# Tuning a nanobody against a bacterial dUTPase

The target, a bacterial deoxyuridine 5'-triphosphate nucleotidohydrolase (dUTPase): MDLEVLIIAQDGFEPIYAKPGDAGCDLRSTNELVIPAGERMLVHTGLKLAMPDGYVGLVHPRSGLAAKHGITVLNSPGTVDAGYRGEIMVTLLNTSAEDFHIEVGDRIAQLLFQKVERARFIAVNELPESSRGESGFGSSGRS

The starting binder, a nanobody: EVQLVESGGGLVQAGGSLRLSCVASGIILELYQIAWYRQPPGNERDWVATIYKERTWYADSVKGRFTVSRDNAKNTLYLQMNSLEPEDTATYYCWDQYNNIWGQGTLVTVSS

Computed backbone of the complex, before any changes:
């Protein structure tokens, strides 16, 4: 069963999964703007949504924009809490040496939905043993 | 509270000039991307020009005829419109990109 997400969006700006099997749906800019070389801009999508509790929305860059134009989401992945009812906005960073022009309706990011757990922390003086132990980055304790 | 107030619109003959003003309060225009848009009668809003820091950008339809500028001391944005054509007839709005705030608009009518 698909996840049901309520949305408010203007006509033609609803998020769409472009291809079968896509993990993310497209987010579009409601305005024209320029992201100057090396700068960041907050981009409006006009999208508001309500997802069920226990889910998170994640705003990711589009691979084509990143590879071809050096455009990324500065705080990737942008985290959208289940209780957030404001406009989803995207902070785009232009890492290239050229200005990047955004037109109305351009796909500027993608939005993914995932289940997420809320932890309840239990303070202890000692952690249970594990096979990994304190080994974080491979074999430093094994030479 | 952010407010943008446009003024300077009016009736002008083709080939004439007008200068529009957008006075801002609640923000410092120098720090933000601010733009002029226009809405021709019965049509969508069209982008006209943008200013950010020391950079300006223009729609192809107005390039060479319109100039956007900013007076930081007065916190005011200007649009100097020269060589006006009947198709420039529209309500002109200034827009604060960061807050997504629009002014109320000022009407420009260009007669043949």
């Amino acid at each position: 069963m698909d996840l049901e997400v309520l949305i408010i969006a203007q006509d033609g700006f609803e998020p769409i999964y472009a291809k079968p099997g896509d993990a993310g749906c497209d987010l579009r800019s409601t305005n024209e703007l320029v992201i100057p070389a090396g700068e960041r801009m907050l981009v409006h999508t006009g999208l508001k949504l309500a997802m069920p509790d226990g889910y998170v929305g994640l705003v990711h860059p589009r691979s084509g924009l990143a590879a071809k134009h050096g455009i990324t989401v500065l705080n990737s992945p942008g985290t959208v809490d289940a209780g957030y009812r404001g406009e989803i906005m995207v902070t785009l960073l232009n890492t290239s040496a050229e200005d990047f022009h955004i037109e109305v309706g351009d796909r500027i990011a993608q939005l993914l939905f995932q289940k997420v757990e809320r932890a309840r922390f239990i303070a202890v003086n000692e952690l249970p043993e594990s096979s990994r132990g304190e080994s974080g980055f491979g074999s430093s304790g094994r030479s | 509270e952010v407010q943008l107030v446009e003024s300077g619109g009016g009736l002008v003959q083709a080939g004439g000039s007008l200068r529009l003003s957008c006075v801002a309060s609640g923000i410092i225009l120098e720090l933000y991307q601010i733009a002029w848009y226009r809405q021709p009668p019965g049509n969508e809003r069209d982008w006209v020009a943008t200013i950010y820091k020391e950079r300006t950008w223009y729609a192809d339809s107005v390039k060479g005829r319109f100039t956007v500028s900013r007076d930081n001391a007065k916190n005011t944005l200007y649009l100097q419109m020269n060589s006006l054509e009947p198709e420039d007839t529209a309500t002109y709005y200034c827009w604060d990109q960061y807050n997504n705030i629009w002014g109320q608009g000022t009407l420009v009518t260009v007669s043949s």

Residues are numbered sequentially along each chain, without an antibody numbering scheme. The site was a patch of strands and loops, with the target's Leu33, Val34, Pro36, Met41 and Leu42 offering nonpolar surface among the polar Asn31, Glu32, Glu39, His44 and Asp99. The binder met it with its three CDR loops and the framework residues Tyr37 and Trp47.

Nothing was tested at the bench: all structures and binding outcomes came from computation. Each mutant was made from, and compared with, the best design so far, called the parent sequence.

## 1. Q33I/Y52V/N100H

The binder's Gln33, in CDR1, hydrogen-bonded to the backbone of target Val34 and lay against Met41. Its Tyr52, in CDR2, covered target Pro36, Glu39 and Met41, and its Asn100, in CDR3, rested on target His44.

The predicted effect on affinity was strongly detrimental. No reliable pose emerged, so new contacts could not be read. Isoleucine lacks an amide and valine covers less surface than tyrosine, but no swap could be blamed individually.

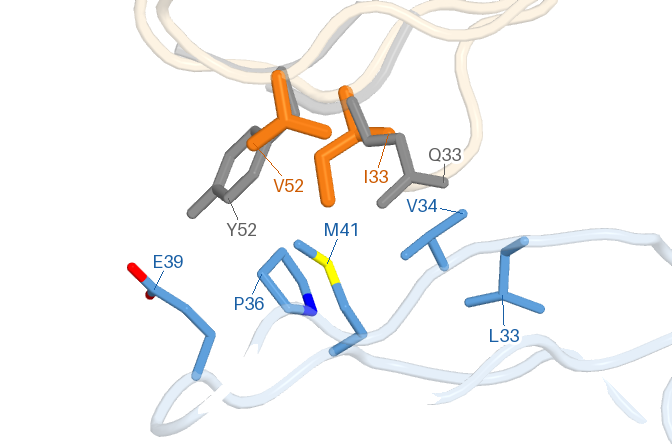
Q33I/Y52V laid onto the parent pose near target Val34, Pro36, Glu39 and Met41, with old side chains gray, new ones orange and target residues blue. In every panel, a dashed line is a polar contact in that particular model; the text follows the consensus of the predictions, so the two can differ.

## 2. Q33M/R55K/Y98D

Besides Gln33, this mutant changed the binder's Arg55 in CDR2, salt-bridged to target Asp99, and Tyr98 in CDR3, which leaned on target Leu42 and hydrogen-bonded through its backbone to His44.

Relative to the parent sequence, modelled affinity decreased sharply, and the binder could not be placed with confidence. Lysine kept the positive charge, but methionine could not replace glutamine's hydrogen bond, one possible cost among several.

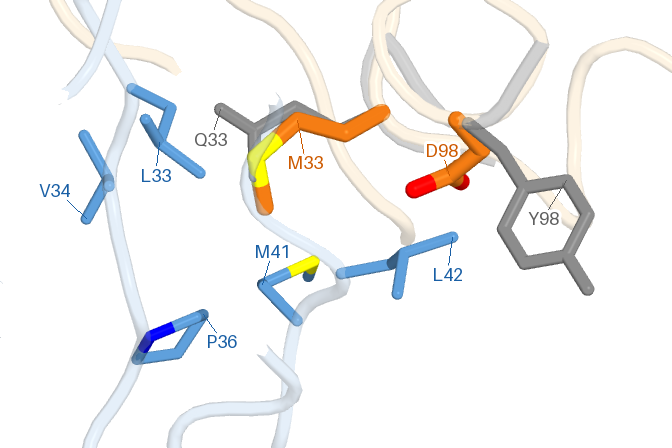
Q33M/Y98D on the parent pose, beside target Val34, Met41 and Leu42.

## 3. L29I/Q97N

The binder's Leu29, in CDR1, had no lasting target contact. Its Gln97, in CDR3, sat against target Leu33, hydrogen-bonded to the backbone of Leu42 and used its own backbone to bond with His44.

Adding these swaps was expected to make binding weaker. The pose was uncertain, leaving no contacts to explain why an isomer of leucine and a slightly shorter amide fared this way.

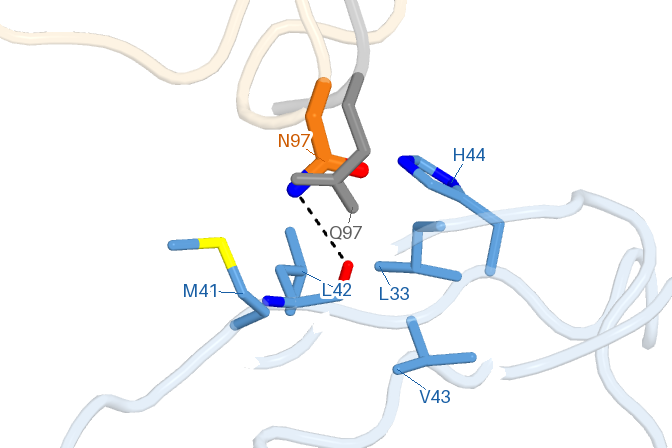
Q97N near target Leu33, Leu42 and His44.

## 4. Y52D/Y98K

Two binder tyrosines became charged: Tyr52, over target Pro36, Glu39 and Met41, and Tyr98, against target Leu42.

In the prediction, this was a major downgrade to binding, and no trustworthy complex formed. Aspartate at 52 would have removed a broad ring and put negative charge near target Glu39, a plausible but unisolated cause.

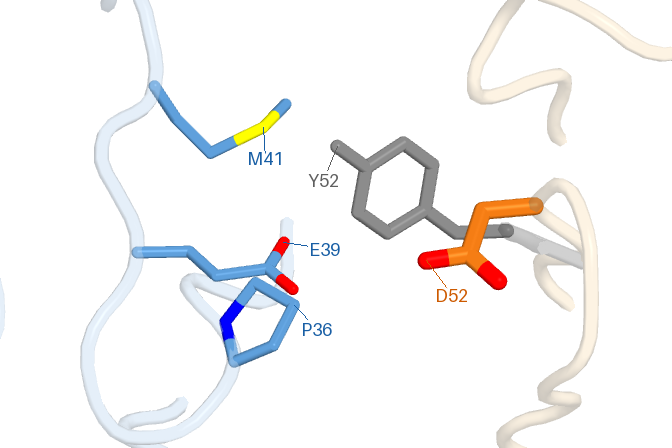
Y52D facing target Pro36, Glu39 and Met41.

## 5. R55V/Y98R

This mutant replaced the binder's Arg55, paired with target Asp99, and Tyr98, which touched target Leu42 and His44.

Taken together, the swaps appeared to disfavor binding in the model. The pose shifted, and the binder's Val55 made no consistent contact. Its Arg98 formed a salt bridge with target Glu39 and lay on Met41, while its Tyr52 lost both residues and its Tyr37 lost a hydrogen bond to the backbone of target Glu32. The new contacts, including a salt bridge from binder Glu44 to target Lys48, apparently did not repay the losses.

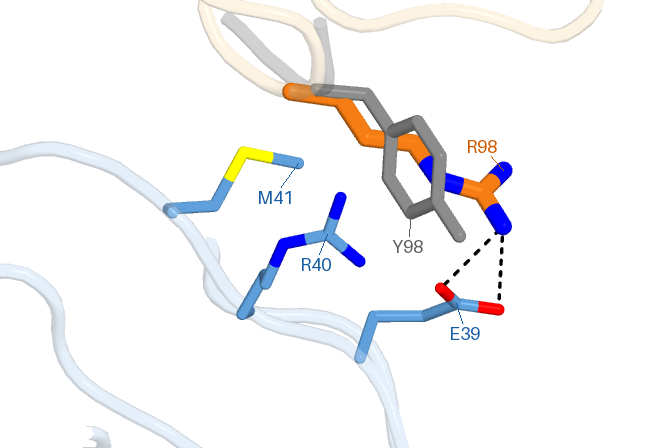
Y98R near target Glu39, Arg40 and Met41, with the parent laid onto the new pose.

## 6. Y52D/R55S

Both swaps fell in CDR2, where Tyr52 covered target Pro36, Glu39 and Met41 and Arg55 paired with target Asp99.

They were expected to weaken binding greatly, and the model found no dependable pose. Adding an acid while removing a base probably suited this acidic part of the target poorly.

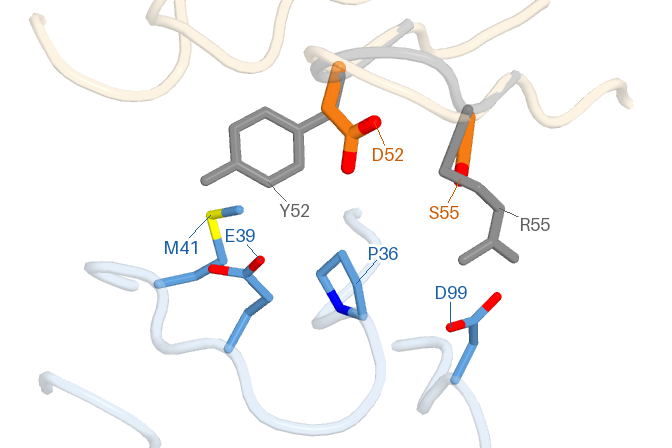
Y52D/R55S on the parent pose, with target Pro36, Glu39, Met41 and Asp99.

## 7. R55Y/W95Y/N100Y

Tyrosine replaced the binder's Arg55, the partner of target Asp99, along with Trp95 and Asn100 in CDR3, which lay on target Asn31 and His44 respectively.

The computed effect on affinity was detrimental. Binder Tyr55 reached target Pro36 and hydrogen-bonded to Glu39. Binder Tyr100 hydrogen-bonded to target Thr30 and Asn31 while keeping His44. However, the salt bridge was gone, the binder's Tyr95 had no stable contact, and its Tyr37 and Trp47 both lost target Glu32. Those losses may have outweighed the added hydrogen bonds.

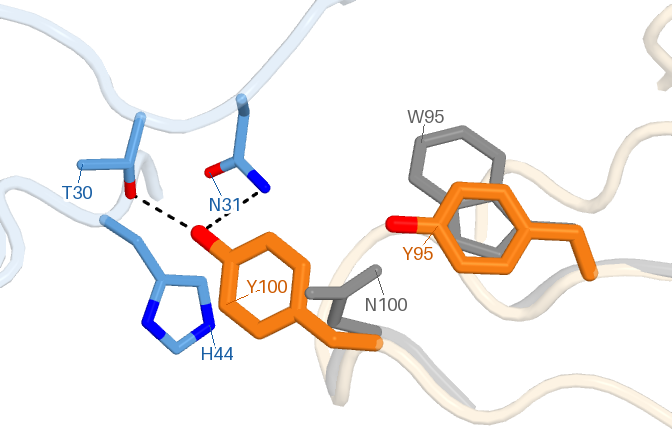
W95Y/N100Y near target Thr30, Asn31 and His44, with the parent laid onto the new pose.

## 8. Q33F/N100P

The binder's Gln33 bonded to the backbone of target Val34, and its Asn100 touched target His44.

Predicted affinity fell steeply against the parent sequence, with no convincing pose. Phenylalanine is bulky and lacks an amide, while proline constrains the backbone, so either could have disturbed the fit.

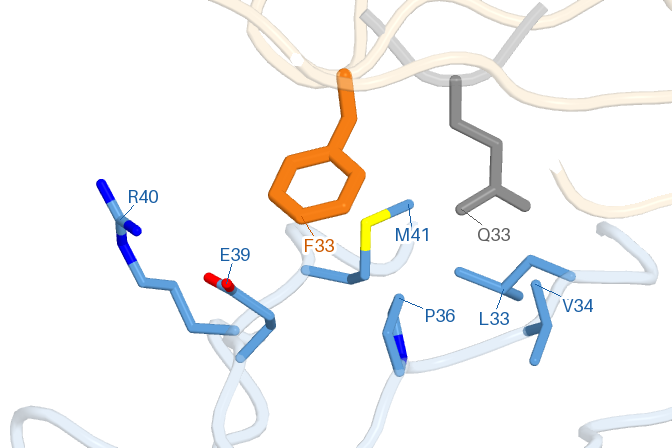
Q33F among target Leu33, Val34, Pro36 and Met41.

## 9. W57M/Q97N/Y98E

The binder's Trp57, in CDR2, lay on target Val34 and Pro36 and hydrogen-bonded to Asp99. Its Gln97 and Tyr98 engaged target Leu42 and His44, with Gln97 also touching Leu33.

Adding these swaps was predicted to make binding tighter, and the mutant became the parent sequence. Binder Met57 settled against target Leu33, Val34 and His101. Binder Asn97 kept all of glutamine's contacts, while Glu98 only grazed target Leu42. Elsewhere, binder Gln33 gained target Leu33, binder Tyr37 hydrogen-bonded to target Asn31, and binder Tyr52 traded packing on target Glu39 for a hydrogen bond.

Flexible methionine may have let the surfaces seat better, though no swap was isolated. Q97N had also been in mutant 3, so it could not be judged apart from its companions.

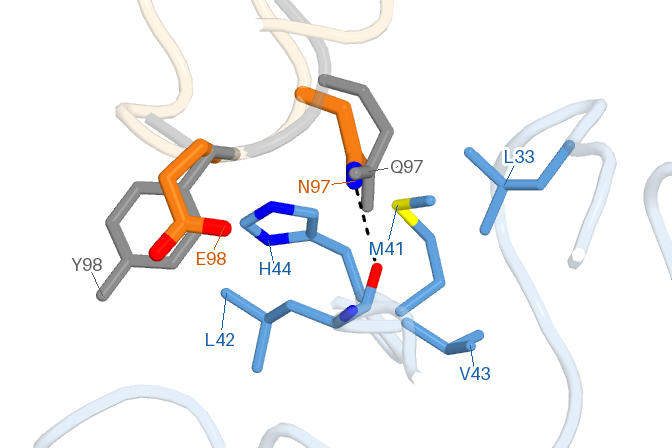
Q97N/Y98E beside target Leu33, Leu42 and His44.

## 10. W95V/N100R

In the new parent sequence, Trp95 spanned target Asn31, Leu33 and His44, and Asn100 also touched target His44.

The model rated the pair a severe downgrade to binding and gave no reliable placement. Valine could hardly have filled the tryptophan's space, and arginine may have crowded the target histidine.

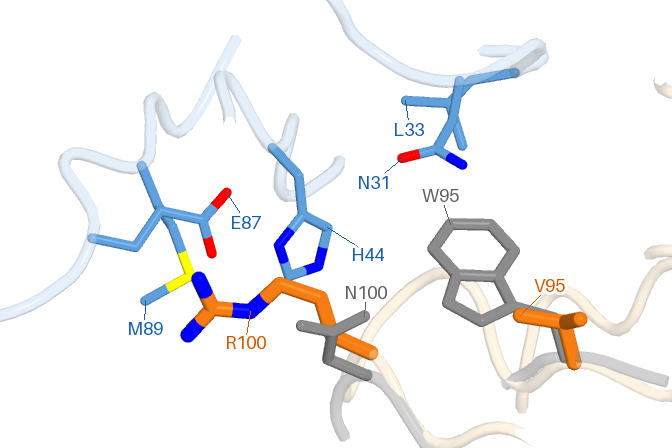
W95V/N100R on the parent pose, near target Asn31, Leu33, His44 and Glu87.

## 11. Y52W/M57L

The binder's Tyr52 lay on target Pro36 and Met41 and hydrogen-bonded to Glu39. Its Met57 touched target Leu33, Val34 and His101.

As a pair, the swaps appeared to disfavor modelled binding. In a shifted pose, binder Trp52 still bonded to target Glu39 but left Pro36 and Met41, and binder Leu57 moved to target Pro36 and Asp99. The binder's Gln33 and Tyr37 lost their hydrogen bonds to target Val34 and Asn31, and its Asp46 approached the like-charged target Glu32. Altered side-chain shapes seemed to have unsettled contacts well beyond CDR2.

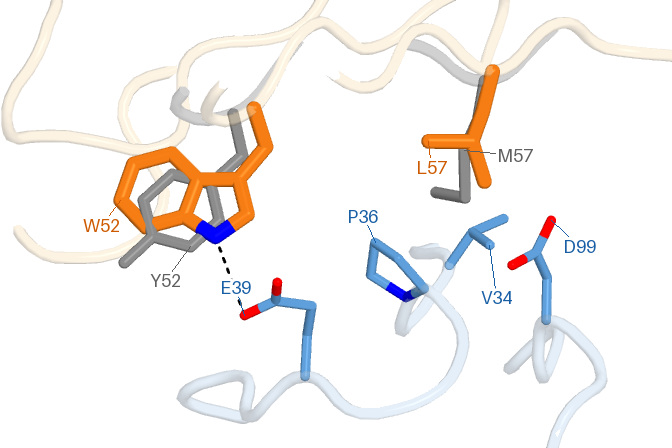
Y52W/M57L near target Val34, Pro36, Glu39 and Asp99, with the parent laid onto the new pose.

## 12. Y52W/N100I

Tryptophan again replaced the binder's Tyr52, the hydrogen-bond partner of target Glu39, now with a swap at Asn100, next to target His44.

The combination was expected to weaken binding substantially, and its pose was unresolved. Sharing Y52W with mutant 11 cast suspicion on the larger ring, without clearing isoleucine.

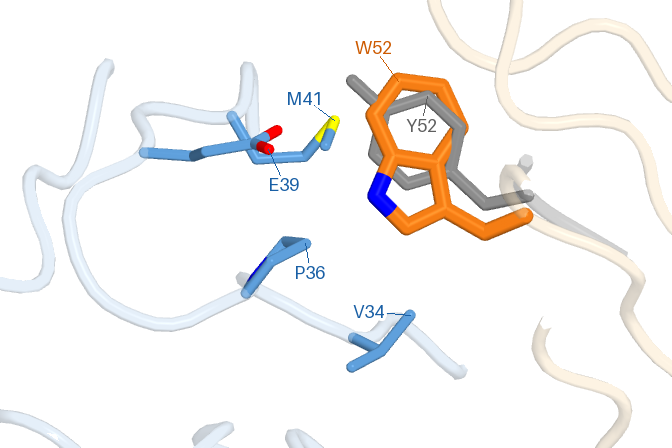
Y52W on the parent pose, by target Val34, Pro36, Glu39 and Met41.

## 13. N97L/E98F

The binder's Asn97 touched target Leu33 and hydrogen-bonded with the Leu42 backbone and His44. Its Glu98 merely brushed target Leu42.

The predicted effect on affinity was heavily detrimental, with no credible complex. Leucine resembles asparagine in size but cannot hydrogen-bond through its side chain, which may have mattered beside exposed target backbone.

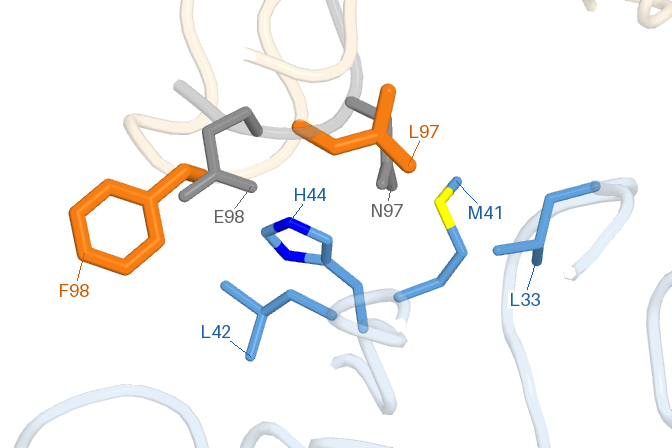
N97L/E98F near target Leu33, Met41, Leu42 and His44.

## 14. T50R/R55S/E98D

The binder's Thr50, in CDR2, and Glu98 only skimmed target Glu32 and Leu42 respectively. Its Arg55 lay along target Pro36 and salt-bridged to Asp99.

Computed affinity dropped far below that of the parent sequence, and the pose was uncertain. Serine could not preserve the salt bridge, and a long arginine at 50 may not have fitted, despite the nearby target acid.

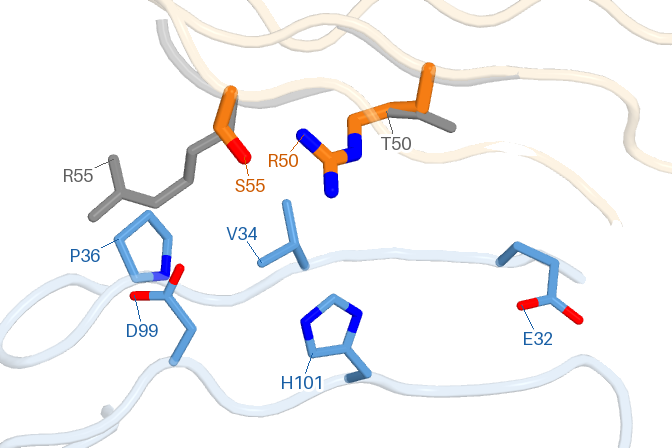
T50R/R55S on the parent pose, near target Glu32, Pro36 and Asp99.

## 15. Y32N/M57W/N97H

The binder's Tyr32, in CDR1, had no persistent contact. Its Met57 lay on target Leu33, Val34 and His101, and its Asn97 bonded with target Leu42 and His44.

Adding these swaps was expected to make binding much weaker, and no confident arrangement resulted. The starting design had accommodated Trp57, so the histidine ring or a reshaped CDR1 may have contributed.

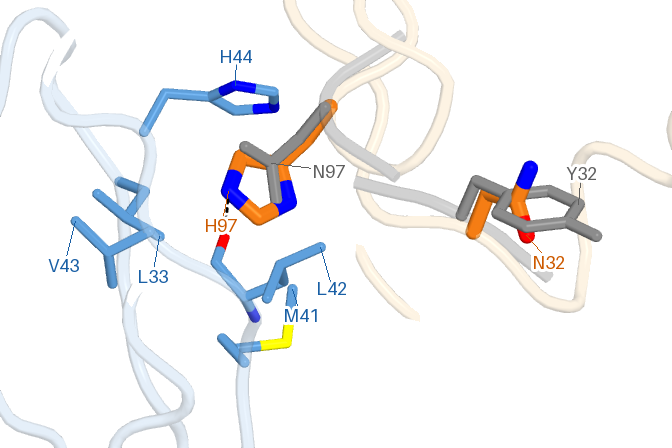
Y32N/N97H, with target Leu33, Leu42 and His44.

## 16. I28D/Y52F/M57W

The binder's Ile28, in CDR1, did not regularly touch the target. Its Tyr52 hydrogen-bonded to target Glu39, and its Met57 reached target Leu33, Val34 and His101.

This was a predicted downgrade to binding. Binder Asp28 remained out of contact, and Phe52 covered target Pro36, Glu39 and Met41 without a hydrogen bond. Binder Trp57 returned to target Val34, Pro36 and Asp99, while binder Gln33 lost target Leu33 and binder Tyr37 lost its bond to target Asn31. This reversal of mutant 9's gains suggested that Met57, the Tyr52 hydroxyl or both supported them.

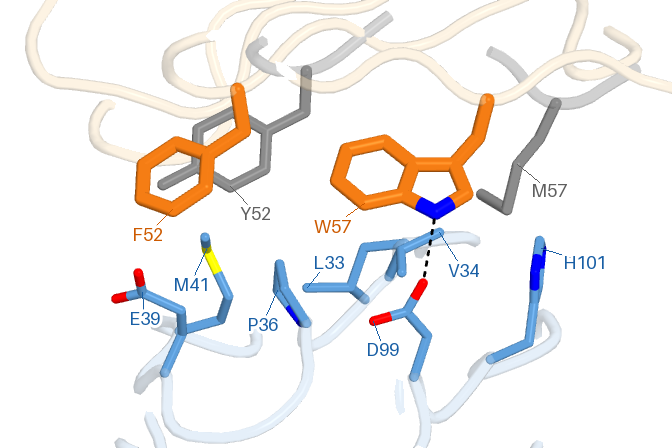
Y52F/M57W among target Val34, Pro36, Glu39, Asp99 and His101.

## 17. L29I/I34M

Neither Leu29 nor Ile34, both in the binder's CDR1, held a steady contact with the target.

Together, the swaps appeared to favor binding in the model, and both were kept. Neither new residue engaged the target, and the only contact change was that binder Trp95 lost target His44. The contacts did not explain the gain, though altered packing within the nanobody was possible.

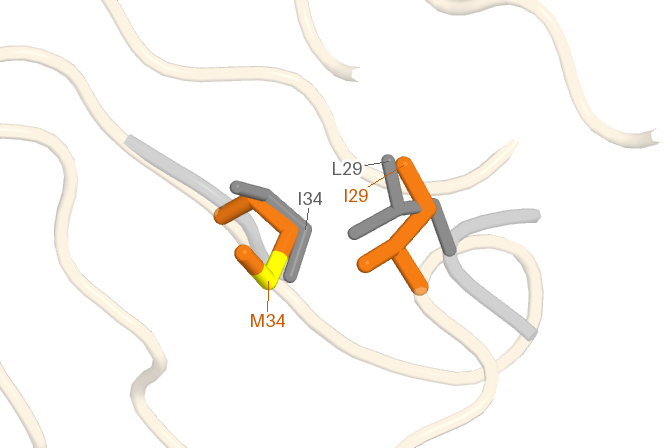
L29I/I34M, with no target residue close enough to draw.

## The resulting design

Mutant 17 was the best overall, carrying L29I/I34M/W57M/Q97N/Y98E. It had a confidently modelled interface and was predicted to bind far better than the start.

Its sequence: EVQLVESGGGLVQAGGSLRLSCVASGIIIELYQMAWYRQPPGNERDWVATIYKERTMYADSVKGRFTVSRDNAKNTLYLQMNSLEPEDTATYYCWDNENNIWGQGTLVTVSS

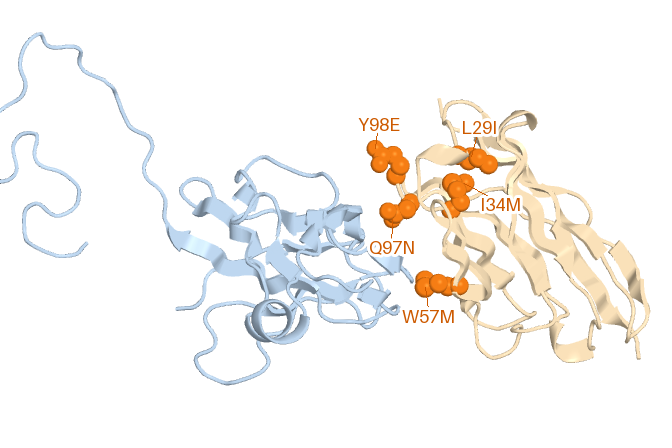
The final complex, with the target pale blue, the binder pale orange and side chains that differ from the start as orange spheres.

## What this target wants

Since swaps always came in groups, these preferences remain inferences. In CDR2, the predictions favored Tyr52, with a ring for target Pro36 and Met41 and a hydroxyl for Glu39. They also favored positive binder residues facing the target's acids, Lys53 (never varied) at Glu39 and Arg55 at Asp99, and a flexible, nonpolar Met57 against target Val34 and His101.

Along the target's strands, they favored amides able to bond to backbone: binder Gln33 at target Val34 and binder Asn97 at target Leu42. The binder's large Trp95 covered target Asn31 and Leu33, and its small Asn100 met target His44. Its framework Tyr37 and Trp47, also never varied, held the target's Asn31–Glu32 loop. Binder position 98 did not need a ring.

The predictions argued against nonpolar replacements for the amides at binder positions 33 and 97, an acid or a differently sized side chain at 52, shrinking Trp95, and giving up Arg55. New salt bridges or hydrogen bonds did not improve predicted binding when established contacts were lost along the way.